# Fitting an antibody to a bacterial Mrr domain

This site on a bacterial restriction endonuclease type IV Mrr domain-containing protein mixes hydrophobic side chains with exposed backbone and charges of both signs. A binder has to cover the greasy surface while finding partners for the polar groups it takes away from water. All structures and outcomes here are computational estimates, and none has been measured.

Target: MSKHESWRTRQYWKEVGGLLIEEFYAVRRSDKNNTAGRHIDGVIVLGEKEQIAKSSVYDLQGKDIIVIQTKASRLGMYLMGQAFFSRELMKRFKPNSIRVVAICKQSDVEMEKLCAEHNIQVVVIPDK

Starting antibody Fv: VH: EVQLVQSGAEVKKPGASVKVSCKASGYNIRKGFIHWVRQAPGQGLEWIGGIFLLVNFRKYRQKFQGRVTMTADTSTSTVYMELSSLRSEDTAVYYCARQPHYFSSSESDEDQFVWGQGTLVTVSS VL: DVQVTQSPSSLSASVGDRVTITCRSSQSLQDVDGTNQLSWYLHKPGKAPQLLIYEASNRASGVPDRFSGSGSGTDFTLTISSLQPEDFATYYCMQDLGIPITFGQGTKVEIK

Predicted structure:
Amino acid sequence: MSKHESWRTRQYWKEVGGLLIEEFYAVRRSDKNNTAGRHIDGVIVLGEKEQIAKSSVYDLQGKDIIVIQTKASRLGMYLMGQAFFSRELMKRFKPNSIRVVAICKQSDVEMEKLCAEHNIQVVVIPDK
Amino acid sequence: EVQLVQSGAEVKKPGASVKVSCKASGYNIRKGFIHWVRQAPGQGLEWIGGIFLLVNFRKYRQKFQGRVTMTADTSTSTVYMELSSLRSEDTAVYYCARQPHYFSSSESDEDQFVWGQGTLVTVSS
Amino acid sequence: DVQVTQSPSSLSASVGDRVTITCRSSQSLQDVDGTNQLSWYLHKPGKAPQLLIYEASNRASGVPDRFSGSGSGTDFTLTISSLQPEDFATYYCMQDLGIPITFGQGTKVEIK
Repeated sequence: MSKHESWRTRQYWKEVGGLLIEEFYAVRRSDKNNTAGRHIDGVIVLGEKEQIAKSSVYDLQGKDIIVIQTKASRLGMYLMGQAFFSRELMKRFKPNSIRVVAICKQSDVEMEKLCAEHNIQVVVIPDK
Repeated sequence: EVQLVQSGAEVKKPGASVKVSCKASGYNIRKGFIHWVRQAPGQGLEWIGGIFLLVNFRKYRQKFQGRVTMTADTSTSTVYMELSSLRSEDTAVYYCARQPHYFSSSESDEDQFVWGQGTLVTVSS
Repeated sequence: DVQVTQSPSSLSASVGDRVTITCRSSQSLQDVDGTNQLSWYLHKPGKAPQLLIYEASNRASGVPDRFSGSGSGTDFTLTISSLQPEDFATYYCMQDLGIPITFGQGTKVEIK
């Protein structure tokens, strides 16, 4: 996650609170299983003290979470695909509930319609 | 300062519903959790559920699932708790409470909940 | 869900006595920053719950020095060093490590 993506993720987190886990390690790399390691830009655990975790690993079982994917660009299919499939990846951790947020620099009317159809909240954080 | 002011006492018959209001001032009710807690006569404090408007989040204690609904009207800065199919054991004082939030204004430097004054709901035939 | 259990359920004491109430959690209440997410409340009939101690050991503003909290992880203690007439009430521990928040069953402090 770039400096511009990290900054936007943290700006959203300041509105929501809770525990922020940056670069959550969702899928372990395995050459044996032909699997790339995958990190989620941000995971917020709702209702916990407002702080940033020191680790990319956390026990999410039974927690109410927000899954965040962030791009410092206009809302597009890359960001939407990351957000959509991040929900599916996160089910393996058996949280109580998952909300999904796509953070972008600028929105797009057609892409917002698709996000709404798939329960992806779009959050726009423009450049300073 | 953050304040929560609740609606007045209510008397209801079994099977009816009650809707208790909690009007907030001194902060944006969209930001942070608002909880509902009750105390029946001779009993301890019991969490009913919570609402977080900004992220469209509601969670209810399992025993109330299906009977409780939490809503809000941001234009009046008011949160509501509606409890249906009332029974005599639902007789209690109902409280709303705002959970501390680092990034919200507060009247206090303390990291603490702010409580409403309570609403007595009496369920009797 | 995290459960918290208080002991004793009630106690009788005289003005000036030292009172100790314990709270045990079903899992550690220590958050990732090392703080323990346990609070102590005083509750009297007809009034809102009053915060006494937050994060296990910090007195809330305006709370007299006779109230103190200690403990970490799963075991916590509220101590009233010298009980005063206004301290007859029911005391609750509460955890807010996450959602749901949960309360102990309460400890009623009665005059002897």

Numbering runs sequentially along each chain rather than following an antibody scheme, and binder residues are labelled heavy or light.

In the starting model, CDR-H2 covers target Val16, Leu46 and Ile66. Heavy Phe33, CDR-H3 and the light chain gather around the target stretch from Leu46 to Gln51. Each trial mutates the working design, meaning the best so far, and is compared with it.

## 1. Light Ile99Thr

Light Ile99Thr, in CDR-L3, ranks far worse and is dropped. The isoleucine rests against target Gly47, where the lack of a side chain allows a close approach. Threonine is smaller and more polar, so it may cover this spot poorly, but the mutant yields no reliable model of the complex in which to check.

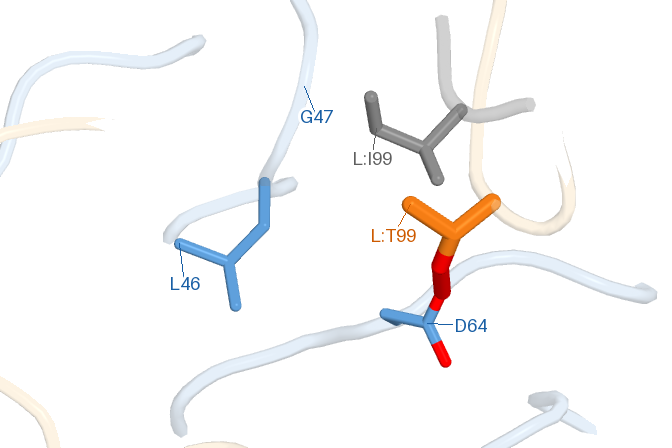
Light Ile99Thr, with the old side chain gray, the new one orange, and target Leu46, Gly47 and Asp64 blue. Dashes in these pictures mark polar contacts in a single prediction; the discussion ignores those that don't recur across predictions.

## 2. Heavy Val55Ile/light Asp33Ser

Heavy Val55Ile/light Asp33Ser improves predicted binding, and both mutations enter the working design. Heavy Ile55 keeps valine's contacts with target Val16 and Leu46 and its backbone hydrogen bond to Arg99, though not the contact with Ile66.

In CDR-L1, light Ser33 gives up a salt bridge to target Lys49 and hydrogen-bonds to Gln51. A close approach between light Asp31 and target Glu48 also disappears. Relief of that repulsion may help, although this trial alone cannot separate the two mutations.

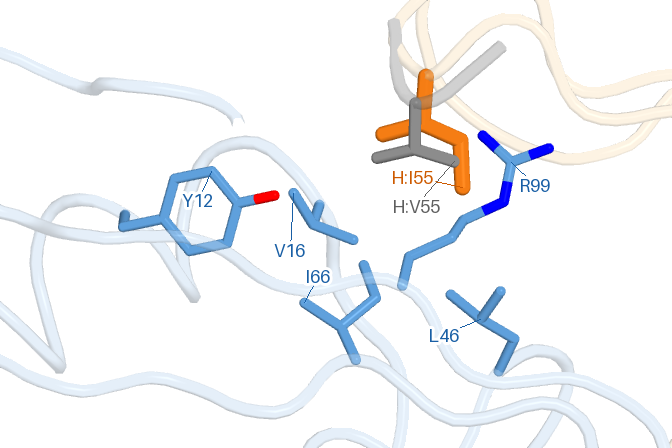
Heavy Val55Ile among target Tyr12, Val16, Leu46, Ile66 and Arg99.

## 3. Heavy Phe52Tyr/light Val32Trp

With heavy Phe52Tyr/light Val32Trp, predicted binding is reduced, so neither is kept. The tyrosine, in CDR-H2, stays against target Val16 and adds hydrogen bonds to the backbone of Glu15 and Val16. The tryptophan, in CDR-L1, still meets target Leu19 and Tyr58 but exchanges Gln51 for Ala53 and Ser56. These added contacts do not explain the decline, and either larger side chain could be responsible.

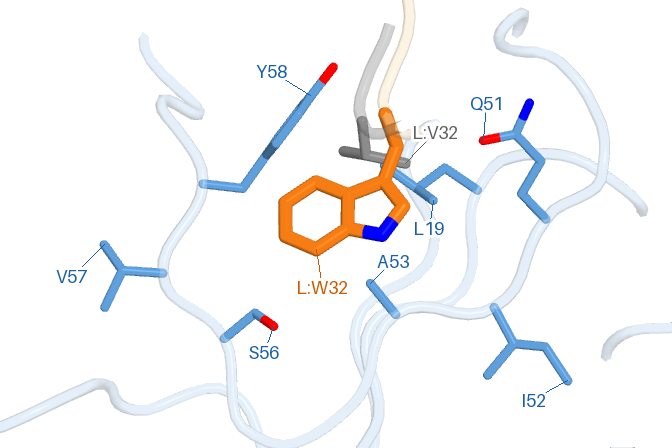
Light Val32Trp beside target Leu19, Gln51, Ala53, Ser56 and Tyr58.

## 4. Light Leu97Tyr/Gly98Asn

The CDR-L3 pair light Leu97Tyr/Gly98Asn ranks far worse and is discarded. Both original residues only graze target Gly47 and Glu48. The tyrosine gains a hydrogen bond to target Tyr58, while the asparagine remains peripheral. Glycine permits backbone angles that other residues resist, so a disturbed loop is one possible cause.

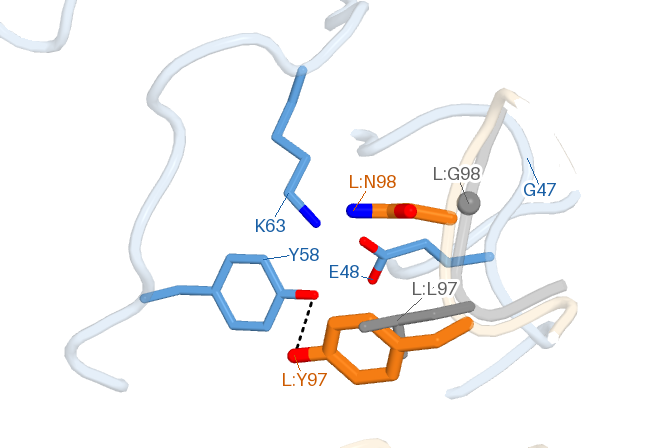
Light Leu97Tyr/Gly98Asn near target Gly47, Glu48, Tyr58 and Lys63.

## 5. Heavy His101Asn/light Gln37Leu

Heavy His101Asn/light Gln37Leu sharply reduces predicted binding, and the working design stands. Heavy His101, in CDR-H3, faces target Glu50 in the starting model, but in the working design it lies against Val16 and hydrogen-bonds to the backbone of Val16 and Gly17. Asparagine loses these contacts and merely brushes target Glu50. Light Leu37, in CDR-L1, presses closer to target Lys49. Either the lost bonds or a nonpolar group beside a charge could be costly.

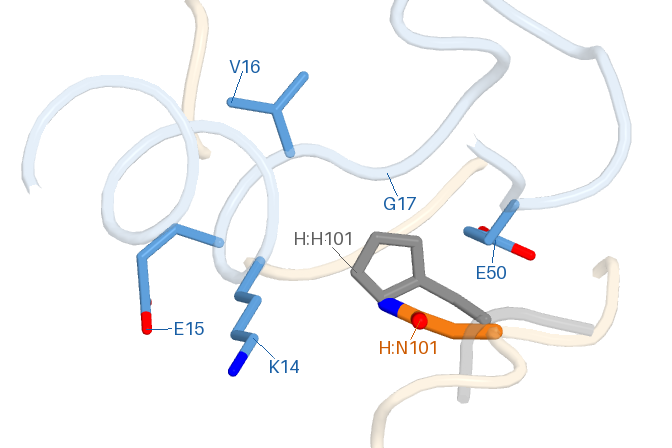
Heavy His101Asn with target Lys14, Glu15, Val16, Gly17 and Glu50.

## 6. Light Gly98Leu/Ile99Asn

Light Gly98Leu/Ile99Asn ranks far worse and is set aside. In the working design, these residues make only glancing contact around target Gly47, and the mutant cannot be placed on the target with confidence. Together with trials 1 and 4, this suggests that the tip of CDR-L3 matters more than its sparse contacts imply.

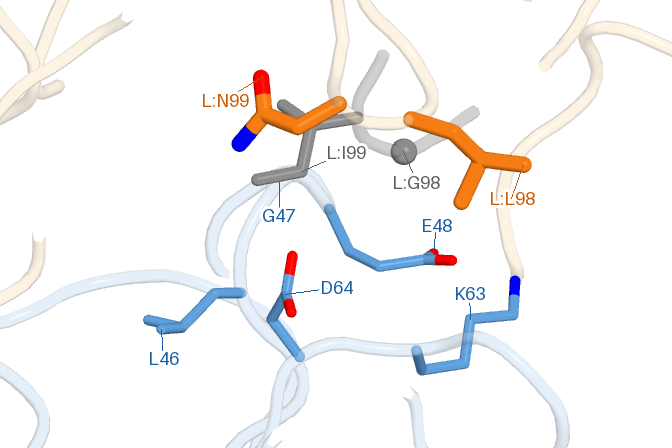
Light Gly98Leu/Ile99Asn near target Leu46, Gly47, Glu48, Lys63 and Asp64.

## 7. Heavy Leu54Asn/Phe103Tyr

Introducing heavy Leu54Asn/Phe103Tyr reduces predicted binding, and both are left behind. In CDR-H2, leucine's packing against target Glu15 and Val16 gives way to a hydrogen bond with the Glu15 backbone. In CDR-H3, the tyrosine keeps target Trp13 and Lys14 but loses Gly17 and Glu50. Both mutations add polarity where nonpolar surface was packed, which may outweigh the contacts gained elsewhere.

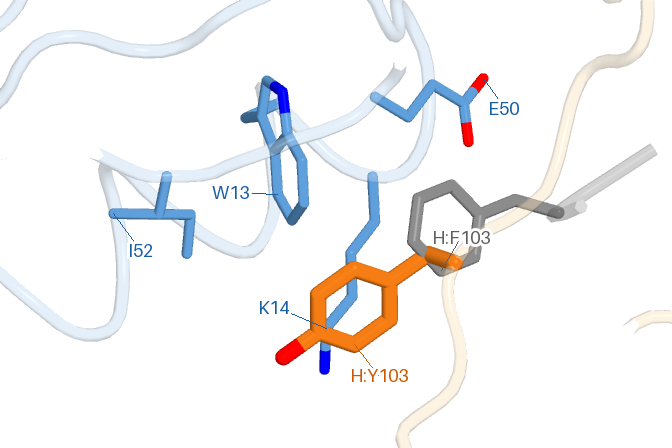
Heavy Phe103Tyr by target Trp13, Lys14, Glu50 and Ile52, with the old binder overlaid on the new pose.

## 8. Heavy Ile55Val

The reversion heavy Ile55Val leaves predicted binding essentially unchanged, and isoleucine stays. Valine holds the same contacts with target Val16, Leu46 and Arg99 and also reaches Ile66. Since either branched side chain serves, the gain in trial 2 probably comes from light Asp33Ser.

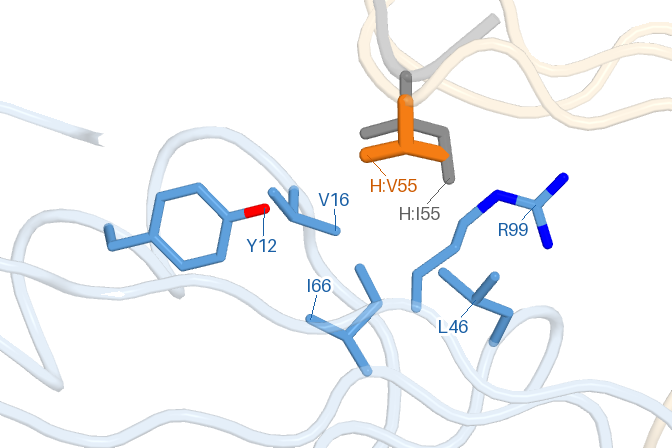
Heavy Ile55Val among target Tyr12, Val16, Leu46, Ile66 and Arg99.

## 9. Heavy Tyr102Lys

Heavy Tyr102Lys, in CDR-H3, ranks better and joins the working design. Like the tyrosine, the lysine lies against target Glu50, and its backbone now hydrogen-bonds to that residue. A flexible, positive side chain plausibly suits this acidic neighbour, although no salt bridge appears.

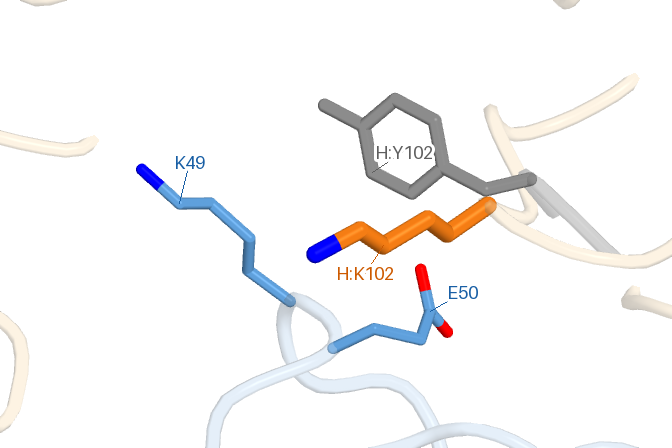
Heavy Tyr102Lys beside target Lys49 and Glu50.

## 10. Heavy Gln99Arg/Gln112Glu

The CDR-H3 pair heavy Gln99Arg/Gln112Glu ranks worse and is not adopted. Heavy Gln99 hydrogen-bonds to the backbone of target Gly47, whereas arginine finds no lasting partner on the target. Heavy position 112 has none before or after. The lost bond is the simplest explanation, though an indirect effect of the glutamate remains possible.

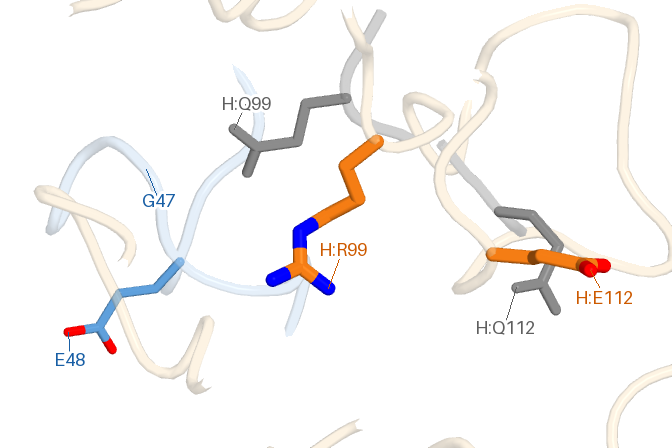
Heavy Gln99Arg/Gln112Glu with target Gly47 and Glu48.

## 11. Light Leu97Lys

After light Leu97Lys, the design ranks about the same, so leucine is retained. Both side chains skim target Gly47 and Glu48, and lysine also brushes Tyr58. This tolerance hints that the glycine replacement matters in trial 4, although tyrosine need not behave like lysine.

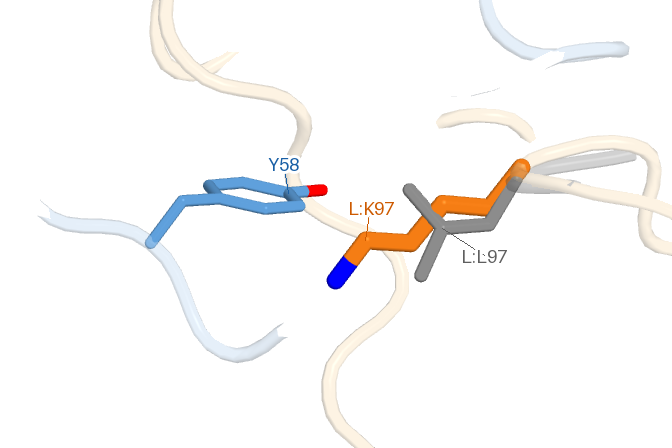
Light Leu97Lys near target Tyr58.

## 12. Light Gln37Asp

Light Gln37Asp reduces predicted binding and is rejected. The glutamine hardly reaches target Lys49, while the aspartate forms a salt bridge with it, so the contacts alone would suggest a gain. That lysine already pairs with light Glu55, however, and a second carboxylate may not repay the cost of shedding water near another negative charge.

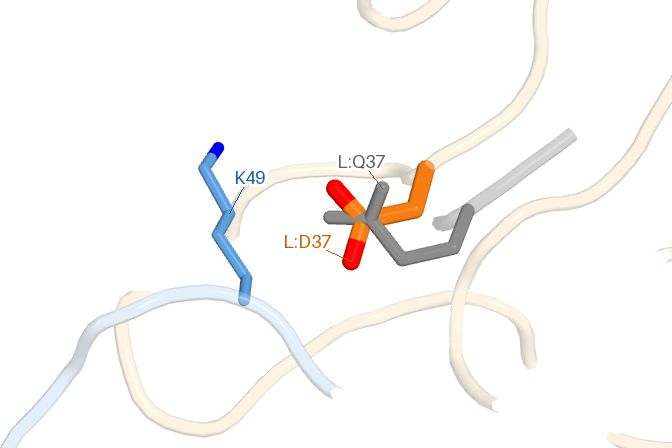
Light Gln37Asp beside target Lys49.

## 13. Heavy Phe52His/Glu107Tyr

With heavy Phe52His/Glu107Tyr, predicted binding is improved, and both are carried forward. Histidine preserves the ring contact with target Val16 and adds a hydrogen bond to its backbone, while light Ile99 settles back against target Gly47. Heavy position 107, in CDR-H3, makes no consistent target contact with either side chain.

The new bond is an attractive explanation, but neither mutation is tested alone. Tyrosine at heavy position 52 also bonds to this backbone in trial 3, in a pair that ranks worse.

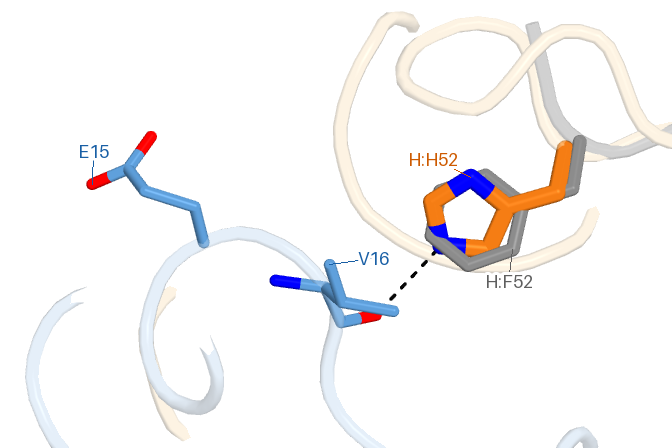
Heavy Phe52His next to target Glu15 and Val16.

## 14. Heavy Ile55Val/Asn56Asp

Heavy Ile55Val/Asn56Asp ranks roughly level with the working design, which stays as it is. Valine matches isoleucine's contacts with target Val16, Leu46 and Ile66. Both mutated positions still hydrogen-bond to target Arg99 through their backbone, which may explain the tolerance. The aspartate gains no salt bridge.

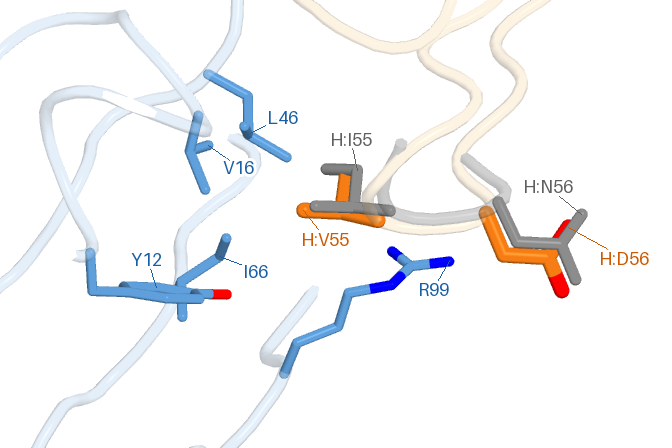
Heavy Ile55Val/Asn56Asp with target Tyr12, Val16, Leu46, Ile66 and Arg99.

## 15. Heavy Phe33Lys

Heavy Phe33Lys, in CDR-H1, greatly reduces predicted binding and is dropped. The phenylalanine covers target Leu46 and Gly47, while lysine instead forms a salt bridge with Glu50. Heavy His101 gains contacts, but heavy Gln99 loses target Gly47, light Val32 loses target Tyr58, and light Glu55 loses target Lys49. The ring seems to help seat both chains around this loop.

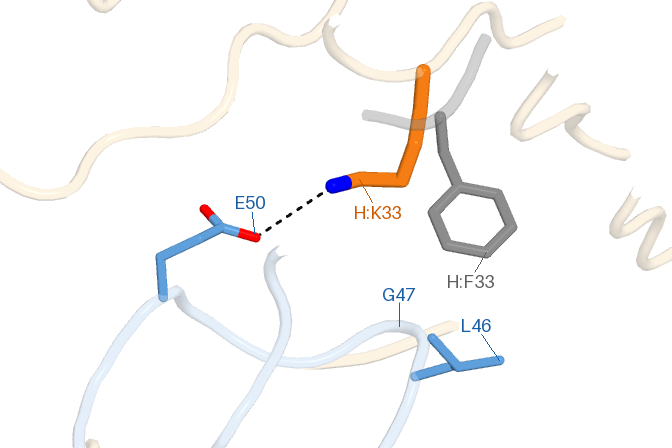
Heavy Phe33Lys near target Leu46, Gly47 and Glu50.

## 16. Heavy Phe33Ser/light Leu97Ile

The combination heavy Phe33Ser/light Leu97Ile ranks far worse and is not kept. Serine loses the ring's hold on target Leu46 and Gly47, while light Ile97 gains a hydrogen bond between its backbone and that of target Lys49. Despite some new packing elsewhere, the same contacts of heavy Gln99, light Val32 and light Glu55 vanish as in trial 15. That shared pattern points to the missing ring as the likely cause.

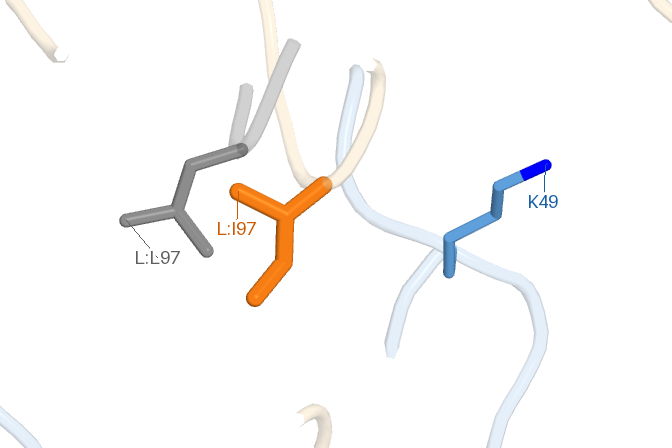
Light Leu97Ile beside target Lys49.

## The resulting design

The best design comes from trial 13 and carries heavy Phe52His/Val55Ile/Tyr102Lys/Glu107Tyr with light Asp33Ser. It ranks far better than the start, and its interface is predicted with confidence.

Final sequence: VH: EVQLVQSGAEVKKPGASVKVSCKASGYNIRKGFIHWVRQAPGQGLEWIGGIHLLINFRKYRQKFQGRVTMTADTSTSTVYMELSSLRSEDTAVYYCARQPHKFSSSYSDEDQFVWGQGTLVTVSS VL: DVQVTQSPSSLSASVGDRVTITCRSSQSLQDVSGTNQLSWYLHKPGKAPQLLIYEASNRASGVPDRFSGSGSGTDFTLTISSLQPEDFATYYCMQDLGIPITFGQGTKVEIK

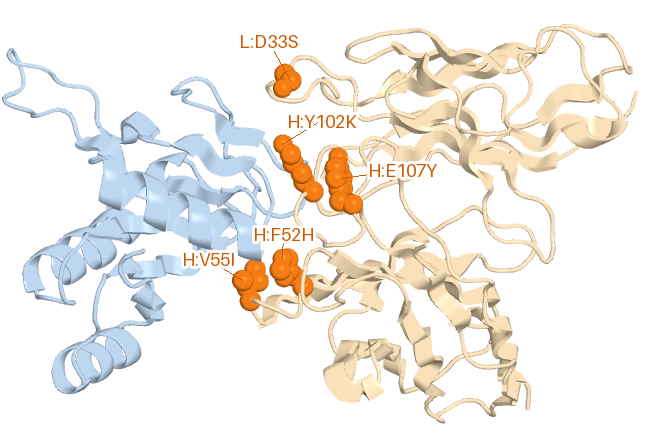
The whole final complex, with the target pale blue, the binder pale orange and the side chains that differ from the start as orange spheres.

## What this target wants from a binder

The predictions favor nonpolar cover for target Val16, Leu46 and Gly47. In the heavy chain this comes from Phe33, Leu54, Phe57 and either valine or isoleucine at position 55, with light Ile99 alongside and light Gly98 best left intact. Heavy Phe103 extends the cover to target Trp13 and Lys14, and light Val32 to target Leu19 and Tyr58.

Around that core, the favored design places hydrogen-bonding side chains: heavy His52 and Gln99 against the target backbone, heavy His101 at target Glu50, and a small, neutral light Ser33 at target Gln51. Lysine is preferred to tyrosine at heavy position 102. Salt bridges persist from heavy Lys31, heavy Lys59 and light Glu55 to target Glu15, Asp64 and Lys49 respectively, though no trial tests them directly.

The predictions argue against removing the heavy Phe33 ring, making light position 99 polar, or adding acidic residues near target Lys49. A new hydrogen bond or salt bridge often accompanies reduced predicted binding here, so each needs weighing against the packing and water it displaces.